Sequence changes in a 64-residue minibinder against a BACON domain-containing protein from Weeksellaceae

The target was a BACON domain-containing protein from Weeksellaceae; the sequence used may be one domain of it.

Target sequence: MNFTLPLIASIAILSVFSSCKEREEDPNESLSVAFTVQATPGVKIKSVVTQVGTVQSTKFNVPGTTWSSEPQIVNTSQGAVHLASTAEGTGADSRLIVRIFVNGEQKAVDTANGINLMAKTVVDFNK

Starting binder sequence: MSEEEKEEIIKEIVRILKELRKKYGLNNDILAYILKIMLEERKEDLGDDPQLIAKVQFEVIKRL

Predicted complex (target, then binder):
Amino acid sequence: MNFTLPLIASIAILSVFSSCKEREEDPNESLSVAFTVQATPGVKIKSVVTQVGTVQSTKFNVPGTTWSSEPQIVNTSQGAVHLASTAEGTGADSRLIVRIFVNGEQKAVDTANGINLMAKTVVDFNK
Amino acid sequence: MSEEEKEEIIKEIVRILKELRKKYGLNNDILAYILKIMLEERKEDLGDDPQLIAKVQFEVIKRL
């Protein structure tokens, strides 16, 4: 019974940043956020999901080819706002466009094309 | 369904779709179709719950 234990001296260089960081004050700002979804004629919008921080909201089978949220006040401490949408197009030229507006200004956009449409976009307040 | 089980479903779907996109150069139209099929295949696991299905789909879409 011969167990050879290879003694491998692993030199682990511990790059330990002991950072005693002062607490960073989060820059809290109240913003008006609105979400929009737009599609070309004949597209069926199957779902619209918004997320503000950790809170999600879902709409199914949105009638027509446009949808807009009411503007809502969002604090930048919530981190990000997300928008996604799924839809069924009628052909290769069918489009689905999702947008996020902050204080009335478009800050994010995504466009999908085709029959199986999914589009998503985000505004990350912490970059 | 537990949050851990849901997370594992989301991770697996994301992994597969990212691998297919990388390997075959798939566009978003095809990826959206495959995602739809994969969610249909898991419909019983998701309890036929449209809110849960939409949540899983949303989390997958976010990570693609």

All structures and binding outcomes described here were computed; none was measured in a laboratory.

The first design carried D29G/K62R. In the starting binder, D29 on helix 2 packed against target G114 and hydrogen-bonded to both the backbone and the side chain of target N116. K62 on helix 3 hydrogen-bonded to target Q51 and packed on target H82. The predicted effect of D29G/K62R on binding was strongly unfavorable, and the starting binder remained the running best. The model gave no reliable placement for the variant, so its new contacts cannot be described. Glycine has no side chain with which to replace the aspartate's hydrogen bonds, which may explain part of the loss, but the two mutations were not separated.

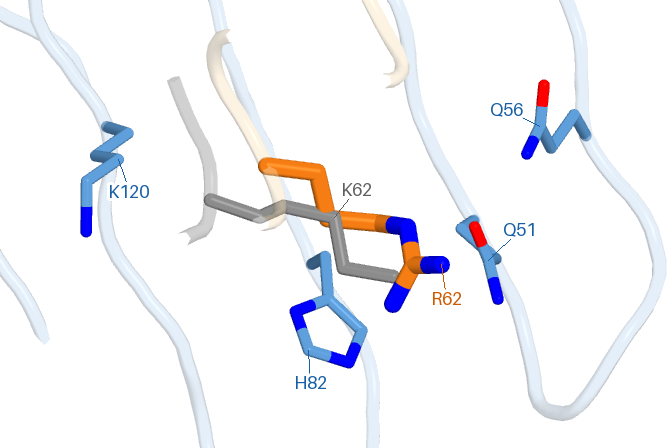
Close-up of K62R, with the old side chain in gray, the new one in orange and target residues Q51, Q56, H82 and K120 in blue. Dashes in these pictures mark polar contacts in a single prediction; some don't hold up in repeat predictions, and the text doesn't count them.

The second design carried I16T, on helix 1. I16 had no steady contact with the target. I16T appeared to improve predicted binding by a plain margin, and it was carried forward into the running best. T16 did not touch the target either, so the contacts do not explain the gain. Any benefit was presumably indirect, through the binder itself.

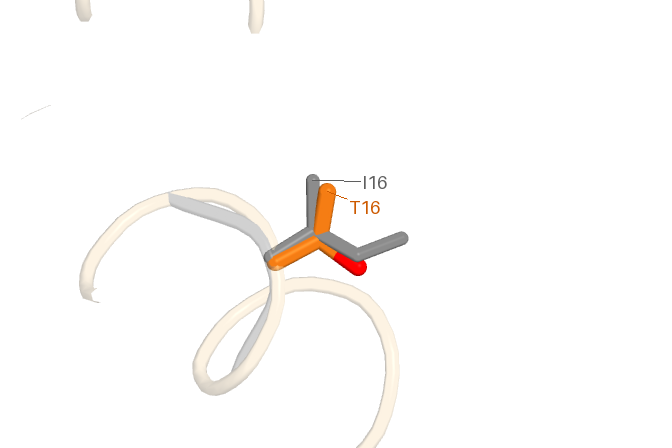
Close-up of I16T on helix 1, where no target residue is close enough to be drawn.

The third design added K43A/P50E. K43, on helix 2, had no steady target contact, while P50, on helix 3, only grazed target F60. Regarding the target, the K43A/P50E variant was predicted to be a far better binder than the running best, and both mutations were kept. A43 still made no contact, whereas E50 now packed on target F60. The longer glutamate side chain probably covers more of the phenylalanine than proline did, though the share of the gain due to each mutation is unknown.

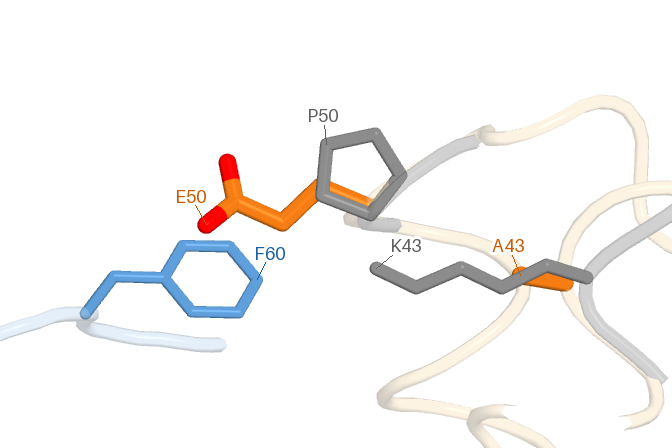
Close-up of P50E and K43A, with target residue F60 drawn.

The fourth design carried K11E, a charge reversal on helix 1. K11 had no steady contact with the target. For variant K11E, the predicted affinity was at parity with the running best, and the mutation was not carried forward. E11 also stayed clear of the target, which fits the lack of a noticeable effect.

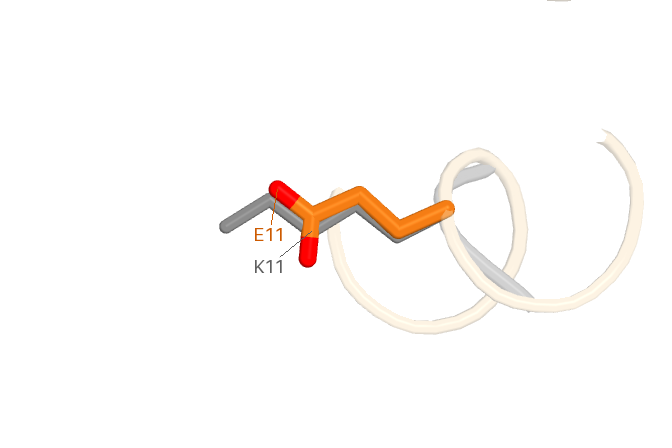
Close-up of K11E on helix 1, where no target residue is close enough to be drawn.

The fifth design carried K36L, on helix 2. In the starting binder K36 had formed a salt bridge with target E88, but in the running best it held no steady target contact. The effect of K36L on binding was predicted to be highly unfavorable, so K36 was retained. No dependable pose was obtained for L36. Leucine cannot carry the lysine's positive charge, which may matter near an acidic target residue, but the contacts of the running best do not account for so large a loss.

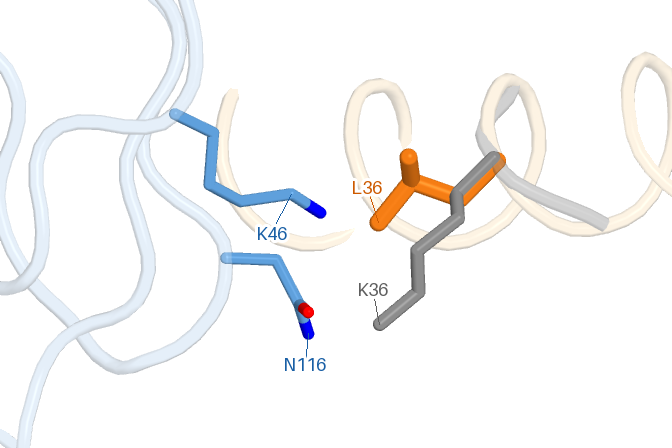
Close-up of K36L, with target residues K46 and N116 drawn.

The sixth design carried A32E/Q51E. A32, on helix 2, packed on target N116 and M118; Q51, on helix 3, packed on target F60. A32E/Q51E appeared to impair predicted binding severely, and neither mutation was kept. The variant could not be placed with confidence. A larger, charged side chain at position 32 would probably fit poorly where a small alanine had sat against M118, but the contribution of Q51E cannot be told apart.

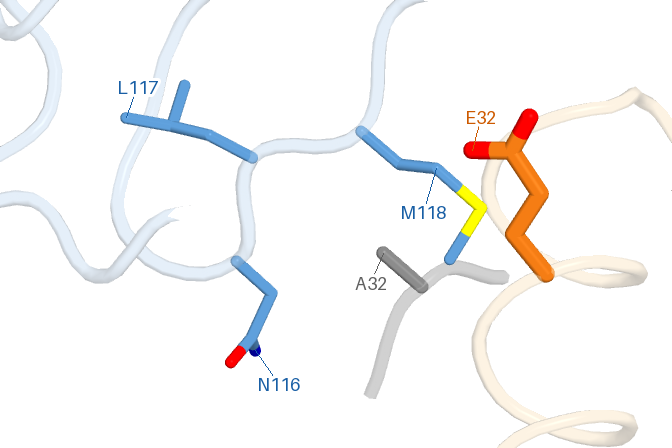
Close-up of A32E, with target residues N116, L117 and M118 drawn.

The seventh design carried K55N/F58S, both on helix 3. K55 came only marginally within reach of target Q56. F58 packed across target V49, Q51, Q56, H82 and A84. Regarding the target, the K55N/F58S variant was predicted to be a much worse binder than the running best, which stood unchanged. Its pose was too uncertain for contacts to be assigned. The likeliest reason is the exchange of a large aromatic side chain for a small polar one at position 58, although K55N was changed at the same time.

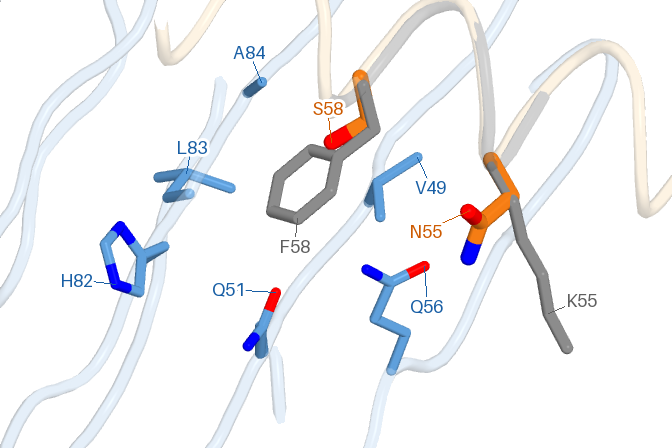
Close-up of F58S and K55N, laid onto the earlier design's pose, with target residues V49, Q51, Q56, H82, L83 and A84 drawn.

The eighth design carried D29E/A32I, on helix 2. D29 packed on target G114, I115 and N116, and its side chain hydrogen-bonded to the backbone of I115 and N116 and to the side chain of N116. A32 packed on target N116 and M118. For variant D29E/A32I, a large loss of affinity was predicted, and the running best was unchanged. No trustworthy arrangement at the interface emerged. Both new side chains are longer or bulkier than the old ones, so crowding is a reasonable inference, but the design does not show which mutation mattered more.

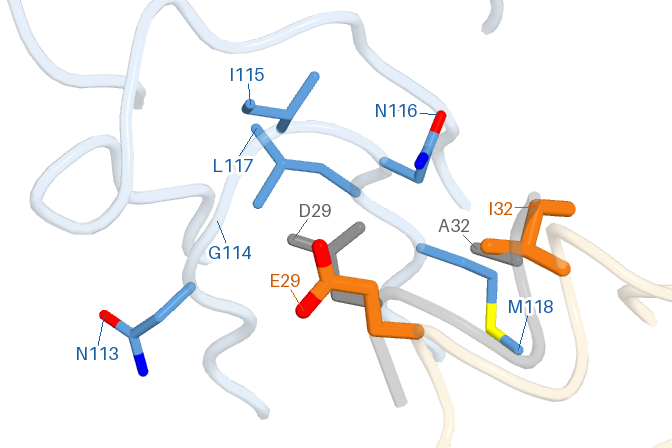
Close-up of D29E and A32I, with target residues N113, G114, I115, N116, L117 and M118 drawn.

The ninth design carried A32P alone, replacing the alanine that packed on target N116 and M118. The effect of A32P on binding was predicted to be strongly unfavorable, and A32 was kept. The modelled position of P32 was unreliable. Proline commonly disrupts a helix when placed within one, and position 32 lies in helix 2, so a disturbed helix is a plausible cause.

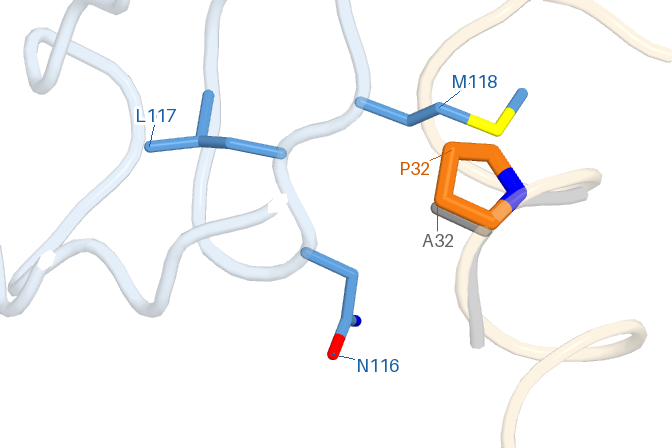
Close-up of A32P, with target residues N116, L117 and M118 drawn.

The tenth design carried L31E/A32V. L31, on helix 2, touched target M118 only lightly, while its neighbor A32 packed on target N116 and M118. L31E/A32V appeared to impair predicted binding by a wide margin, and neither mutation was adopted. The interface could not be modelled confidently. A negative charge beside the nonpolar M118 and a bulkier residue at position 32 could each be unfavorable; this pair does not distinguish them.

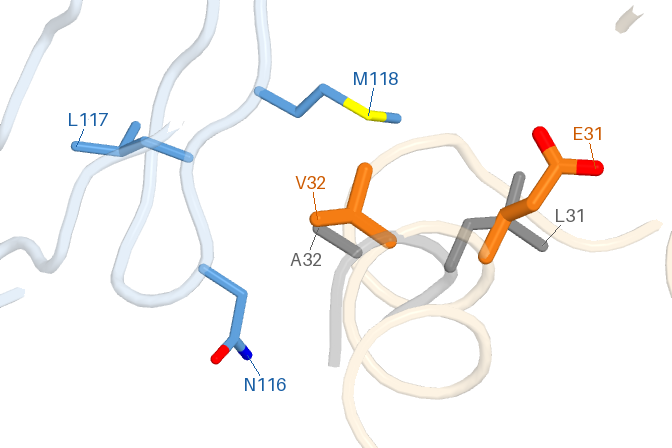
Close-up of A32V and L31E, with target residues N116, L117 and M118 drawn.

The eleventh design carried D29T/Y33L. D29 supplied the packing and hydrogen bonds to the target's G114–N116 stretch, and Y33, also on helix 2, packed on target N116. Regarding the target, the D29T/Y33L variant was predicted to be a far worse binder than the running best, so D29 and Y33 stayed. L33 still packed on N116, but T29 kept only a side-chain hydrogen bond to the backbone of target N113. Binder Q51 also lost its packing on target F60. The shorter, uncharged threonine probably could not replace the aspartate's contacts, though Y33L may have contributed.

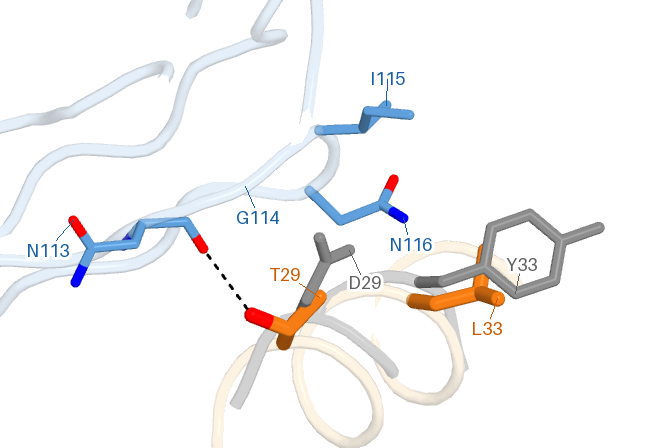
Close-up of D29T and Y33L, with target residues N113, G114, I115 and N116 drawn.

The twelfth design carried D29N/A32G. The first mutation replaced the aspartate bound to target I115 and N116 with its uncharged, similarly sized counterpart; the second removed the alanine methyl group that packed on target N116 and M118. For variant D29N/A32G, a large loss of affinity was predicted, and the running best held. The new contacts could not be resolved. Loss of the negative charge and loss of the small nonpolar contact are both possible causes, and they remain unseparated.

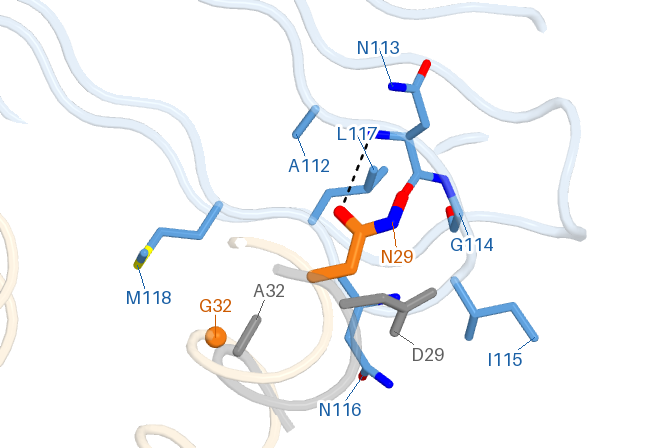
Close-up of D29N and A32G, with target residues A112, N113, G114, I115, N116, L117 and M118 drawn.

The thirteenth design carried K6I/Q51M. K6, on helix 1, had no steady target contact, and Q51, on helix 3, packed on target F60. The effect of K6I/Q51M on binding was predicted to be favorable, by a plain margin, and both mutations entered the running best. I6 remained away from the target, while M51 packed on both T58 and F60. A nonpolar methionine probably suits the aromatic F60 better than the polar glutamine did, although K6I may also have helped.

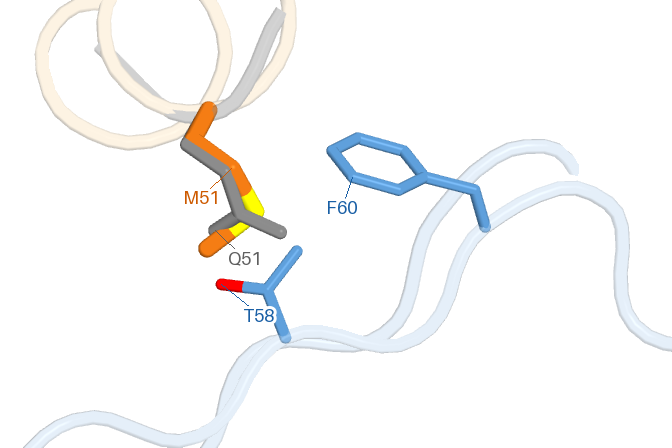
Close-up of Q51M, with target residues T58 and F60 drawn.

The fourteenth design carried K55R alone, at the helix 3 position on the fringe of target Q56. K55R appeared to improve predicted binding by a plain margin, and R55 was carried forward. It touched Q56 as lightly as the lysine had. The positive charge was preserved, but the contacts do not explain the gain.

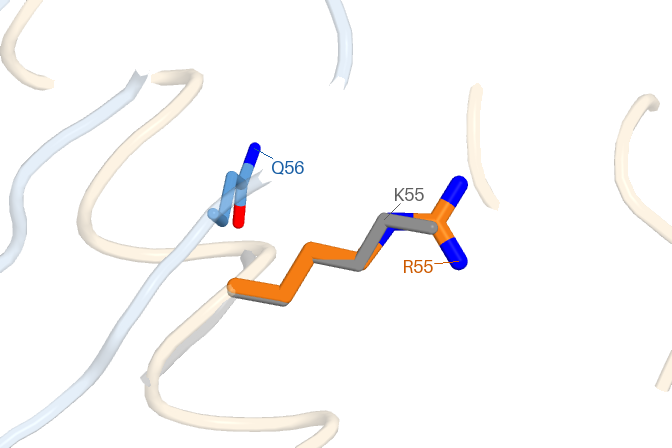
Close-up of K55R, with target residue Q56 drawn.

The fifteenth design carried I61Q, on helix 3. I61 packed on target M118 and K120, and its backbone hydrogen-bonded to K120. Regarding the target, the I61Q variant was predicted to be a far worse binder than the running best, and I61 was retained. Q61 kept the backbone hydrogen bond and the packing on M118 but lost the packing on K120. The likely reason is that a polar side chain was a poor substitute for a nonpolar one here.

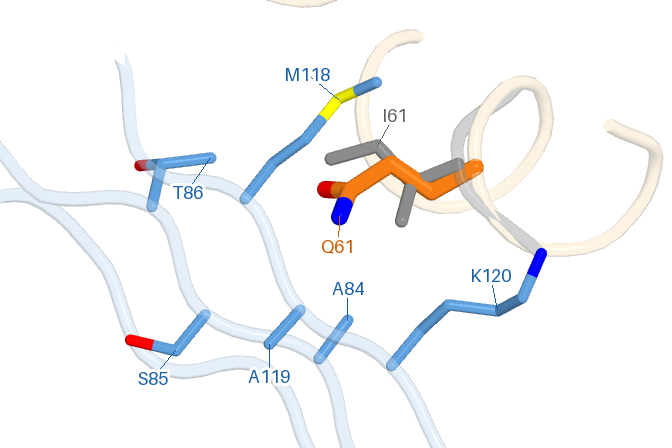
Close-up of I61Q, with target residues A84, S85, T86, M118, A119 and K120 drawn.

The sixteenth design carried L31A/R55F. L31 made slight contact with target M118, and R55 made slight contact with target Q56. For variant L31A/R55F, a large loss of affinity was predicted, and neither mutation was kept. F55 packed more fully on Q56 and A31 still grazed M118, yet D29 lost its packing on G114 and N116, and F58 lost its packing on H82. The local gain at position 55 was apparently outweighed by losses elsewhere; which mutation caused them is unclear.

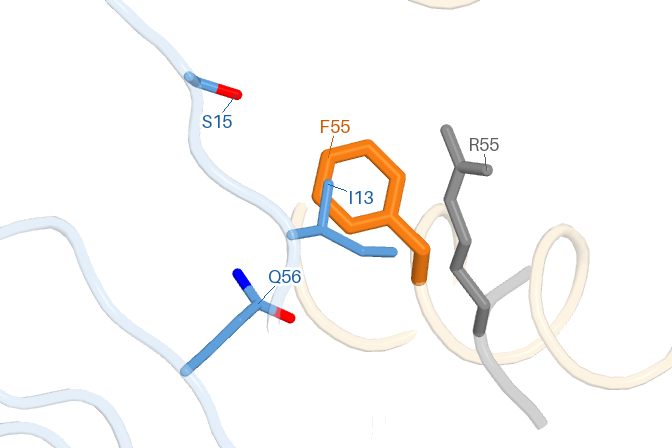
Close-up of R55F, with target residues I13, S15 and Q56 drawn.

The seventeenth design carried D29H/E59I. D29 packed on target G114 and N116 and hydrogen-bonded to I115 and N116, while E59, on helix 3, hydrogen-bonded to target Q56. The effect of D29H/E59I on binding was predicted to be severely unfavorable, leaving the running best in place. The variant had no well-defined pose. Isoleucine's side chain cannot form the hydrogen bond that E59 made, and histidine lacks aspartate's negative charge; either change could have contributed.

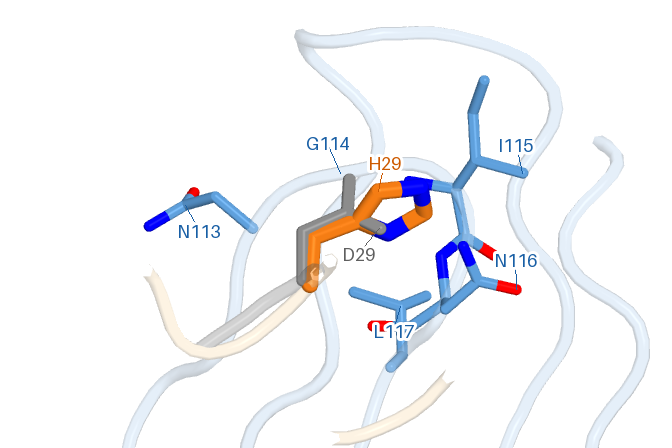
Close-up of D29H, laid onto the earlier design's pose, with target residues N113, G114, I115, N116 and L117 drawn.

The eighteenth design carried N28S/E50P. N28, on helix 2, packed on target M118 and hydrogen-bonded through its side chain to the M118 backbone. E50 packed on target F60. N28S/E50P appeared to impair predicted binding greatly, and both original residues were retained. S28 lost the hydrogen bond and kept only loose contact with A112, N116 and M118, while P50 fell back to a marginal touch on F60. Serine's shorter side chain probably reaches less well than asparagine's, but the two losses occurred together.

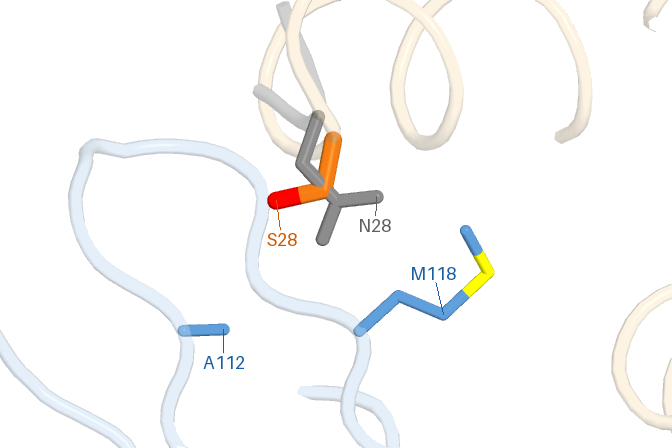
Close-up of N28S, with target residues A112 and M118 drawn.

The nineteenth design carried A32V alone, again at the alanine packed on target N116 and M118. Regarding the target, the A32V variant was predicted to be a far worse binder than the running best, and A32 stayed. No reliable pose was found for V32. Because valine is nonpolar like alanine but larger, limited space is the most likely explanation.

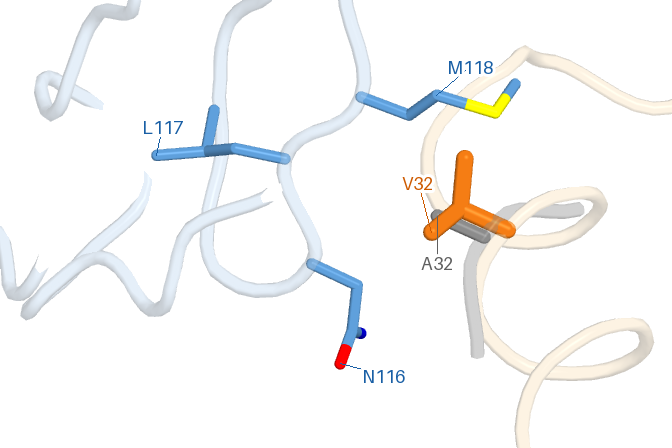
Close-up of A32V, with target residues N116, L117 and M118 drawn.

The best design overall was therefore the one reached with K55R, which combined K6I, I16T, K43A, P50E, Q51M and K55R. It was predicted to bind far better than the starting binder.

Final binder sequence: MSEEEIEEIIKEIVRTLKELRKKYGLNNDILAYILKIMLEERAEDLGDDEMLIARVQFEVIKRL

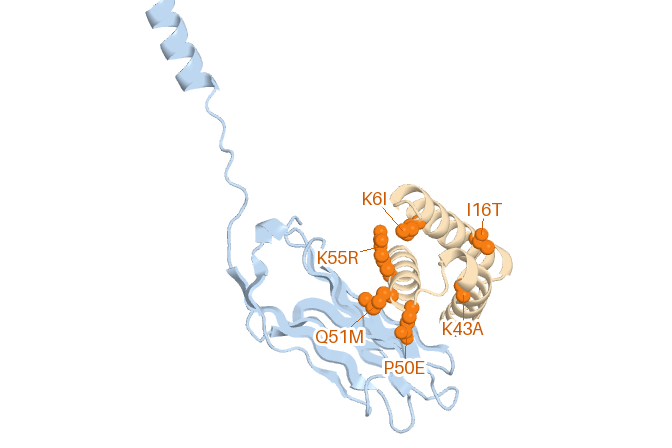
The whole final complex, with the target in pale blue, the binder in pale orange and the side chains that differ from the start as orange spheres.

Taken together, the predictions favor a binder that fits closely against the target's G114–M118 segment with helix 2 and covers F60, H82 and neighboring strand residues with helix 3. Position 32 wants a small alanine: valine and proline each failed alone, and glutamate, isoleucine and glycine failed in combinations. Position 29 favors aspartate, with its short, negatively charged side chain; glycine, glutamate, threonine, asparagine and histidine all accompanied large predicted losses, though never as single mutations. Asparagine at 28 and tyrosine at 33 also appear worth keeping, with the same reservation.

On helix 3, position 61 favors nonpolar isoleucine over glutamine, a result isolated by a single mutation. A large aromatic at 58 and a hydrogen-bonding glutamate at 59 are supported less directly. Against target F60, glutamate at 50 and methionine at 51 are favored over proline and glutamine, but their individual contributions remain unproven. Arginine is favored over lysine at 55, for reasons the contacts do not show. Lysine at 36 should be kept despite its unsteady contact, since leucine alone was predicted to be highly damaging. The main things to avoid are bulk or proline at 32, loss of the aspartate at 29, and polar replacement of the isoleucine at 61. Changes away from the interface can also matter, as I16T showed, so a lack of target contact does not make a position neutral.